# A nanobody against the helical face of a Parcubacteria protein

An arginine projects from a helix of the target, offering a positive charge, several hydrogen-bond donors and a long stalk to pack against. Aromatic and acidic side chains surround it. The target is annotated as a GTP-binding signal recognition particle protein from an unclassified Parcubacteria group organism, and this sequence may be just one domain.

Target: MDTKIRKRAVVYKADLLYPELCYRIIGIVFDIFYKVGYGFTEKQYGKAIEIALKETGLDYKKELPVRINYKNTFLTTNYLDFLIDNKIILELKQGNLFLKKDIDQIYKYLKITNLKLGLLIKFTRSGVKFKRIVNIN

Starting nanobody: EVQLQASGGGLVQPGGSLRLSCAASGITLSDYIMSWYRQAPGKQREVVATIFRKGYTDYQDSVEGRFTISRDMAKNTVYLQMNSLKPEDTAVYFCNALYYYNGDISYWGQGTQVTVSS

Folding the sequences together gives this model.
């Protein structure tokens, strides 16, 4: 039985949300995994991604703060792994499956930042997995 | 001058197969991310399959398991093997080459029509 989280009707790779930028990012991730393989921490993969982003000349912010409020009261600050070209949130997660909580977290970040596209990346023994999360509204 | 020449489209019955080819000139495939896109009447262009520089692939959910993207470096050509074709696969199919470094340079081939109808 396929237990993968169902995609939203509009979560689609080619639906015109920065497809070329998205592919450059995904290409970087595949090139890294090809070179270093499985077995590193999220922080170590994140460092490799940062090196590659610098080499390709893509603009990025690392560990971008996102303020979380509850009923107009500040609750805490979370940090995005990367914001690339001020357009795409990139988040690295451990594990073999994309959890609903991780998808919902990225969607929440997109709403707070008023951004449209997030990429959730997992490095697994069988390869790199990714999922797009879209904030249409 | 970069040119991408897509071919192999046609009329096929549901459940049938087609193989699209995209012959490239003016580029070296290993420097580019190669994709097949499609556009059905009245719909937006969408990516169907992508092959990255190191050979990793990615597919649209609706075609995964039915379509296979591949490439032949010696012939500088990208292929799309389309199996178990459905009426909703009817579209003009385009190949695309996206440069990996320095900017958003991409090249588009002319489309080839795929029609799936009984």
């Amino acid at each position: 039985m396929d237990t993968k989280i169902r995609k939203r009707a509009v979560v689609y790779k080619a639906d015109l949300l920065y497809p070329e930028l998205c592919y450059r990012i995904i290409g970087i991730v595949f090139d890294i995994f090809y070179k270093v393989g499985y077995g590193f921490t999220e922080k170590q993969y994140g460092k490799a991604i940062e090196i590659a982003l610098k080499e390709t000349g893509l603009d990025y912010k690392k560990e971008l703060p996102v303020r979380i409020n509850y009923k107009n009261t500040f609750l805490t600050t979370n940090y995005l792994d990367f914001l690339i070209d001020n357009k795409i949130i990139l988040e690295l997660k451990q594990g073999n499956l994309f959890l609903k909580k991780d998808i919902d977290q990225i969607y929440k970040y997109l709403k707070i930042t008023n951004l449209k596209l997030g990429l959730l990346i997992k490095f697994t023994r069988s390869g790199v997995k990714f999922k797009r999360i879209v904030n249409i509204n | 001058e970069v040119q991408l020449q897509a071919s192999g489209g046609g009329l096929v019955q549901p459940g049938g197969s087609l193989r699209l080819s995209c012959a490239a000139s003016g580029i070296t495939l290993s420097d580019y991310i190669m994709s097949w896109y499609r556009q059905a009447p009245g719909k937006q262009r969408e990516v169907v399959a992508t092959i990255f520089r190191k050979g990793y692939t990615d597919y649209q959910d609706s075609v995964e398991g039915r379509f296979t993207i591949s490439r032949d470096m010696a012939k500088n050509t990208v292929y799309l093997q389309m199996n178990s074709l459905k009426p909703e696969d009817t579209a003009v199919y385009f190949c695309n080459a996206l440069y990996y470094y320095n900017g958003d340079i991409s090249y588009w081939g002319q489309g080839t029509q795929v029609t799936v109808s009984s």

Every structure and effect here comes from computational prediction, with no binding measured. Residues are numbered sequentially along each chain, without an antibody numbering scheme.

The arginine is target R24, and the binder's CDR3 loop lies across it. In CDR2, binder F52 rests on target Y23, I26, G27 and F30, while binder R53 pairs with target D31. Each candidate makes replacements in the incumbent, the best design so far, and is judged against it.

## CDR2 and the tip of CDR3

The first candidate combines Y56W, G103P and S106K, and is predicted to bind the target far better. Binder W56 keeps the tyrosine's contact with target F30 and trades target Y34 for F33. Binder P103 retains a backbone hydrogen bond to target R24 and adds packing against R24, G57 and L58, while binder K106 turns a hydrogen bond with target E20 into a salt bridge.

The backbones of binder Y99 and I105 also engage target R24, although binder D104 loses its salt bridge there. Proline may steady the loop, but no one replacement can take the credit. All three carry forward.

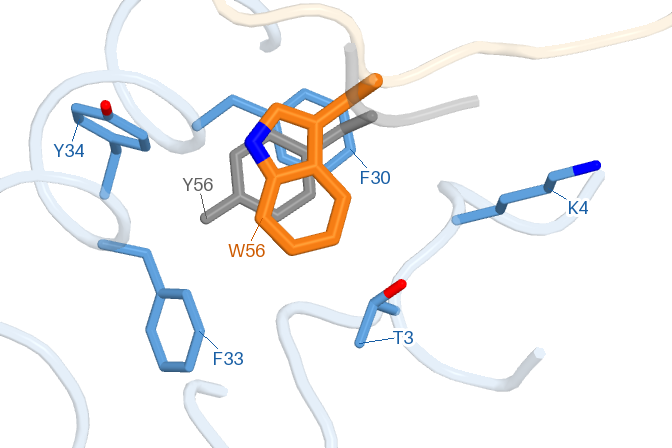
Y56W beside target F30, F33 and Y34, with the old side chain gray, the new one orange and target residues blue. Here and below, any dashes link polar atoms that lie close in one sampled model; the description keeps to bonds found in a majority of the models.

Owing to W56Y and P103S, the modelled complex weakens sharply. No reliable pose emerges, so there are no new contacts to read. Tyrosine offers target F30 and F33 a smaller ring, and serine lacks proline's backbone constraint; either change could contribute. The incumbent stays.

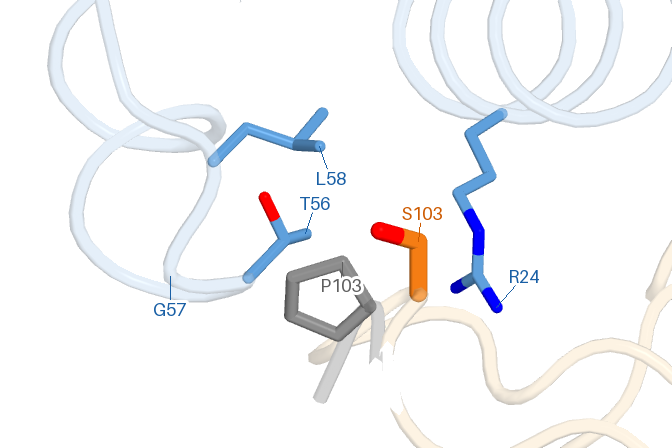
P103S laid onto the incumbent's pose, near target R24, T56, G57 and L58.

For the F52M, W56V and P103D variant, predicted affinity declines steeply, and the binder cannot be placed with confidence. Two rings leave the neighborhood of target F30, and a charge arrives where proline met target L58. These plausible costs cannot be separated, and none of the replacements is kept.

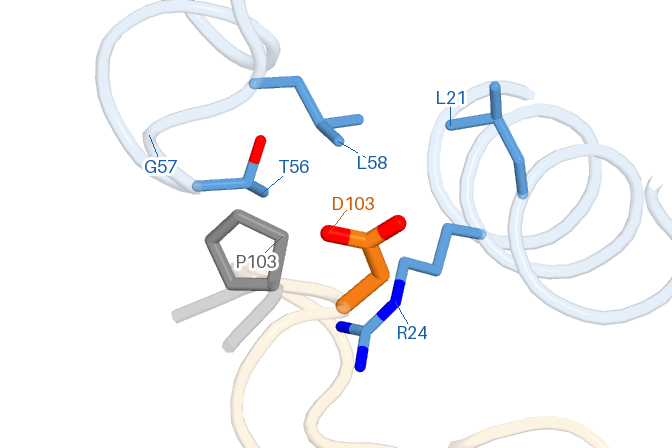
P103D superimposed on the incumbent's pose, with target R24, T56, G57 and L58.

If we introduce F52K and R53S, we expect much looser binding. The docking becomes uncertain. Lysine brings a charge to the largely nonpolar patch that binder F52 covered, and serine cannot reproduce the salt bridge to target D31. Either could explain the loss, and the incumbent stands.

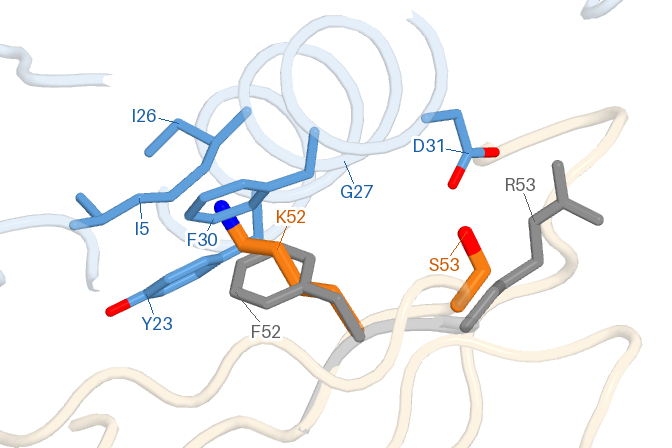
F52K and R53S on the incumbent's pose, among target Y23, I26, G27, F30 and D31.

Pairing W56Y with P103L makes the binder a far worse predicted partner, with no dependable pose. Leucine is nonpolar like proline, but bulkier and unable to lock the backbone. That may matter beside target G57 and L58, though W56Y confounds the comparison. Both are dropped.

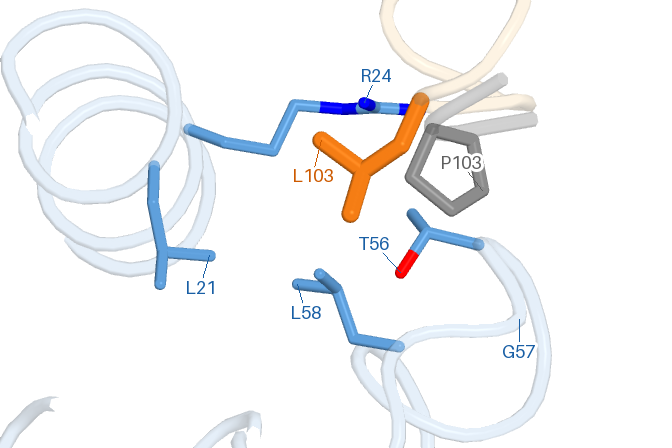
P103L beside target R24, T56, G57 and L58.

## CDR3 along the arginine

With L98F, Y100F and I105T, the computed complex weakens greatly and its geometry is unresolved. In the incumbent, binder L98 lies against target E20 and R24, Y100 hydrogen-bonds to target D31, and I105 engages target R24 through its backbone. Crowding at binder position 98 or the missing hydroxyl at 100 might be responsible. The incumbent remains.

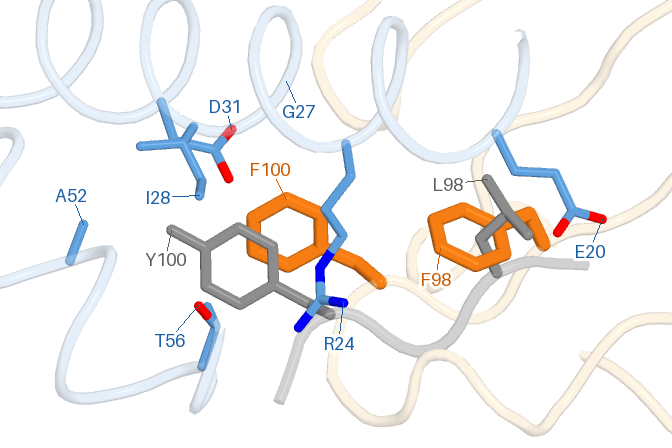
L98F and Y100F with target E20, R24, I28, D31 and T56.

For L98D alone, predicted affinity falls a long way, and no convincing complex forms. An acid near target R24 sounds attractive, but target E20 is close too. The leucine probably packs against the carbon stalks of both, which a short, charged aspartate would do poorly. Leucine stays.

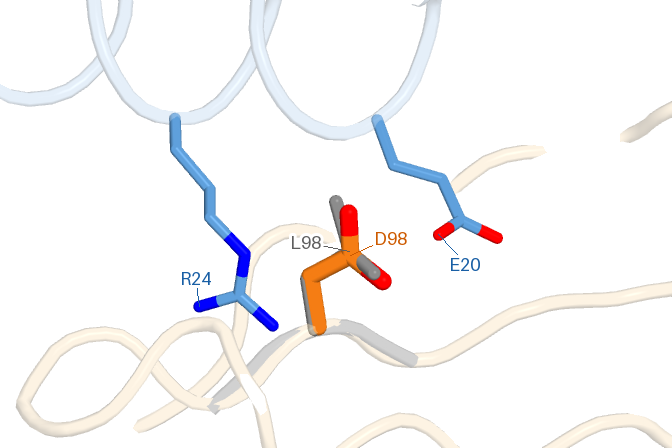
L98D overlaid on the incumbent's pose, beside target E20 and R24.

If we introduce N102S, the prediction is tighter binding. The asparagine only grazes target R24 and T56, whereas the serine residue makes a backbone hydrogen bond to R24. Since the bond uses the main chain, the smaller side chain may simply let the loop settle. This candidate becomes the incumbent.

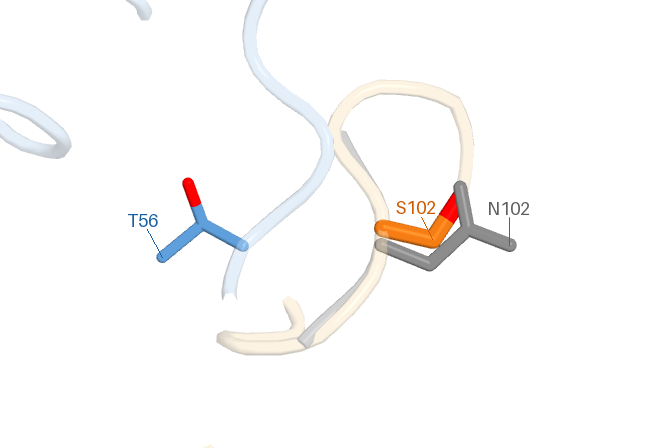
N102S next to target T56.

## CDR3 and the neighboring helix

Applied to this incumbent, W56Y and P103S leave the binder predicted to bind about as well as before. The pose shifts. Binder Y56 touches target F30 and Y34 but loses F33. Binder S103 gives up target G57, keeps R24 and L58, and adds a main-chain hydrogen bond with target T56. Binder Y100, which in this incumbent bonds to target E55, moves toward target I28 and D31.

The same pair was very costly before N102S, so the need for tryptophan and proline appears to depend on the surrounding loop. With no clear gain, the incumbent stays.

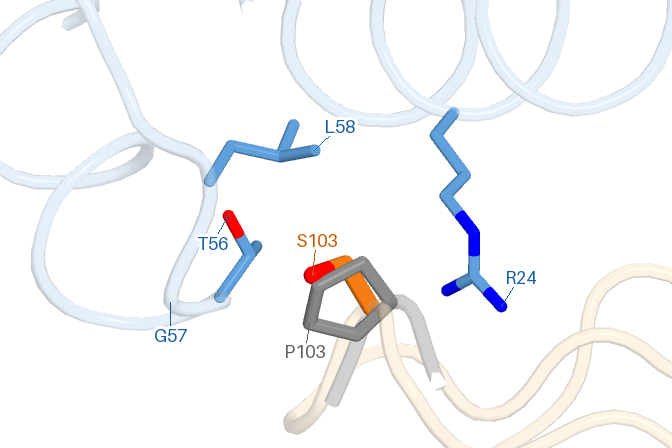
P103S among target R24, T56, G57 and L58.

Owing to W56F, Y100I and S102Y, the predicted complex weakens considerably. In a shifted pose, binder F56 retains only target F30. Binder I100 lies against target R24, G27 and I28 but cannot hydrogen-bond to E55. Binder Y102 merely brushes target T56, and the backbone bonds to target R24 from positions 102 and 105 disappear. A new bond from binder Y101 to target D31 apparently cannot compensate, and the candidate is set aside.

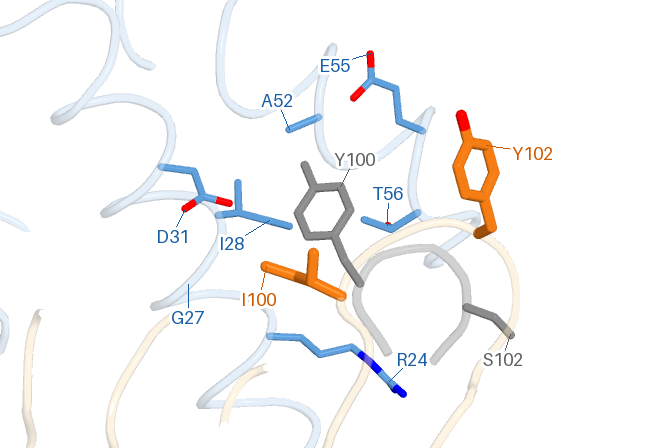
Y100I and S102Y with target R24, G27, I28, E55 and T56.

For the L98A and Y99K variant, computed affinity drops sharply, leaving no trustworthy pose. Alanine removes most of the side chain that met target E20 and R24. Lysine could keep the backbone bond of binder Y99, but puts a positive charge near the arginine. Neither is retained.

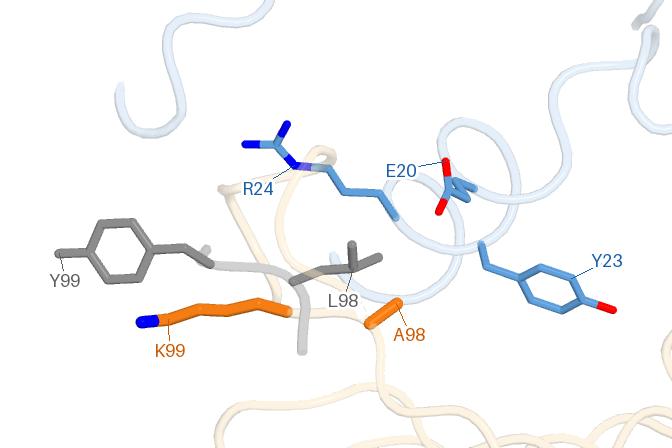
L98A and Y99K near target E20, Y23 and R24.

If we introduce L98A with I105V, we again expect much looser binding, and the placement is unreliable. Binder I105 bonds to target R24 through its backbone, which valine shares. Suspicion therefore falls on the lost leucine, although this pair cannot prove it. The incumbent holds.

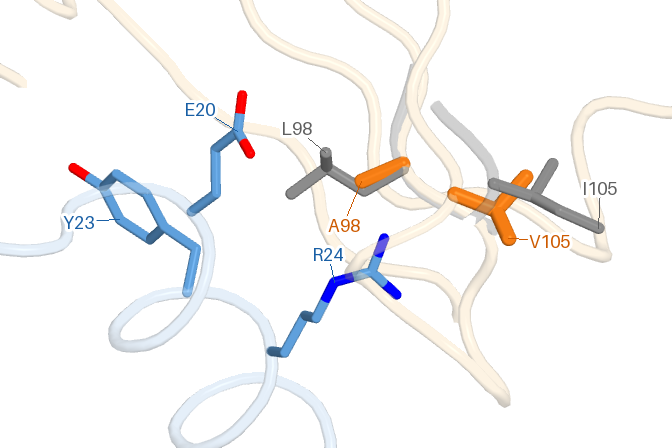
L98A and I105V laid onto the incumbent's pose, near target E20, Y23 and R24.

## The aromatic patch and the CDR3 flank

Together, K54F and W56N are predicted to make the binder bind better. Binder K54 touched only target Y34, whereas F54 spreads across target D31, Y34 and K35. Binder N56 keeps just target F30, so the new ring may make up for the departing one. As the pose shifts, binder Y100 switches its hydrogen bond from target E55 to D31, and binder R53 comes near the like-charged target K35. Both replacements enter the incumbent, their separate effects unknown.

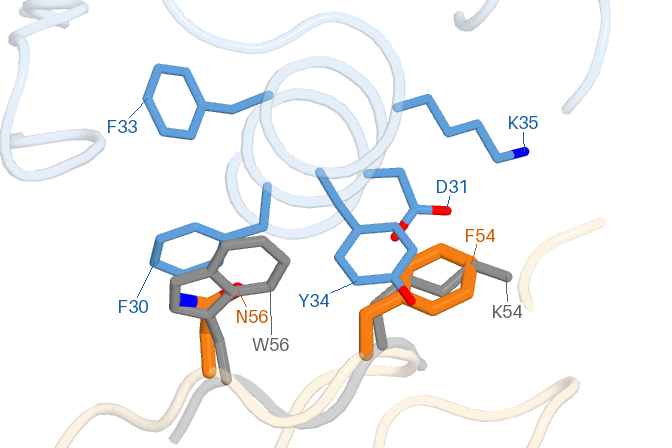
K54F and W56N against target F30, D31, F33, Y34 and K35.

Owing to L98V, the modelled complex weakens drastically and has no well-defined pose. Valine is nonpolar too, but is shorter and branches nearer the backbone. Being hydrophobic thus seems insufficient: leucine's reach and shape probably matter against target E20 and R24. Leucine is kept.

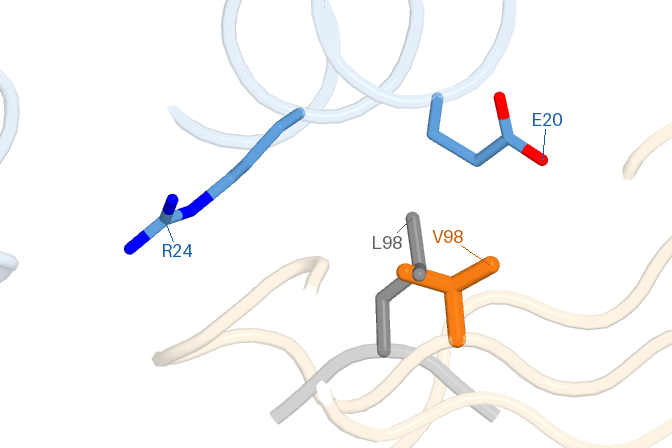
L98V beside target E20 and R24.

For the N56L and Y101H variant, predicted affinity declines greatly. Binder L56 still touches target F30, but H101 only skims target E55 and T56, where tyrosine rested on E55. Binder Y100 also loses its contacts with target I28 and D31, including the hydrogen bond. That suggests a disturbed CDR3, though either replacement could be the cause. Neither is adopted.

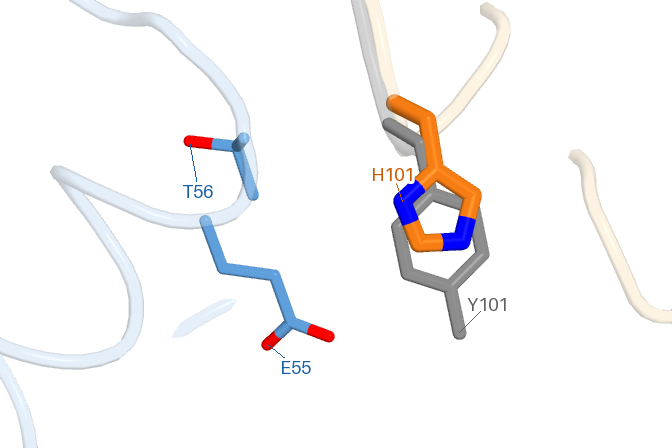
Y101H near target E55 and T56.

## What the site asks of a binder

The best design carries K54F, Y56N, N102S, G103P and S106K. It has a confidently modelled interface and is predicted to bind far better than the starting nanobody.

Final nanobody: EVQLQASGGGLVQPGGSLRLSCAASGITLSDYIMSWYRQAPGKQREVVATIFRFGNTDYQDSVEGRFTISRDMAKNTVYLQMNSLKPEDTAVYFCNALYYYSPDIKYWGQGTQVTVSS

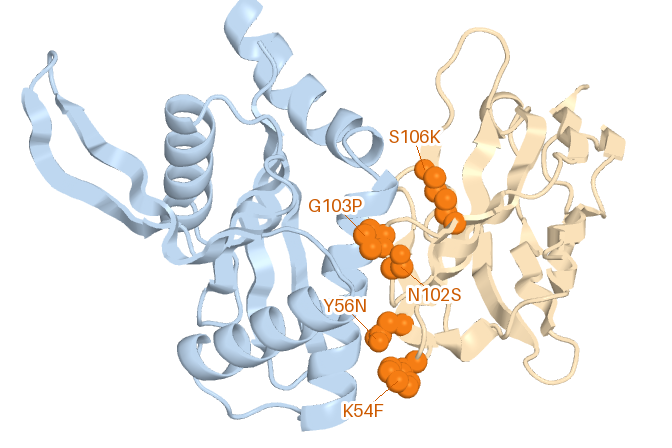
The whole final complex, with the target pale blue, the binder pale orange and side chains that differ from the start as orange spheres.

The predictions favor a CDR3 that presents its backbone to target R24, here through binder positions 99, 102 and 105. Small serine suits binder position 102. Proline fits 103, although serine is tolerated in a design with S102 and Y56. Leucine at 98 has the strongest support: both single replacements, and every combination that removes it, fare far worse.

Less directly, the predictions favor binder K106 opposite target E20, and tyrosines at binder 100 and 101, where they reach target D31 and E55 respectively. In CDR2 they favor F52 on the patch between target Y23 and F30, R53 paired with target D31, and a ring near target Y34, best supplied here by F54 alongside N56.

Avoid shortening or charging binder position 98, and be wary of charge at 52, bulk at 102 or losing the hydroxyl at 100. Those last three cautions come only from combined replacements, and any replacement deserves a fresh look when its neighbors change.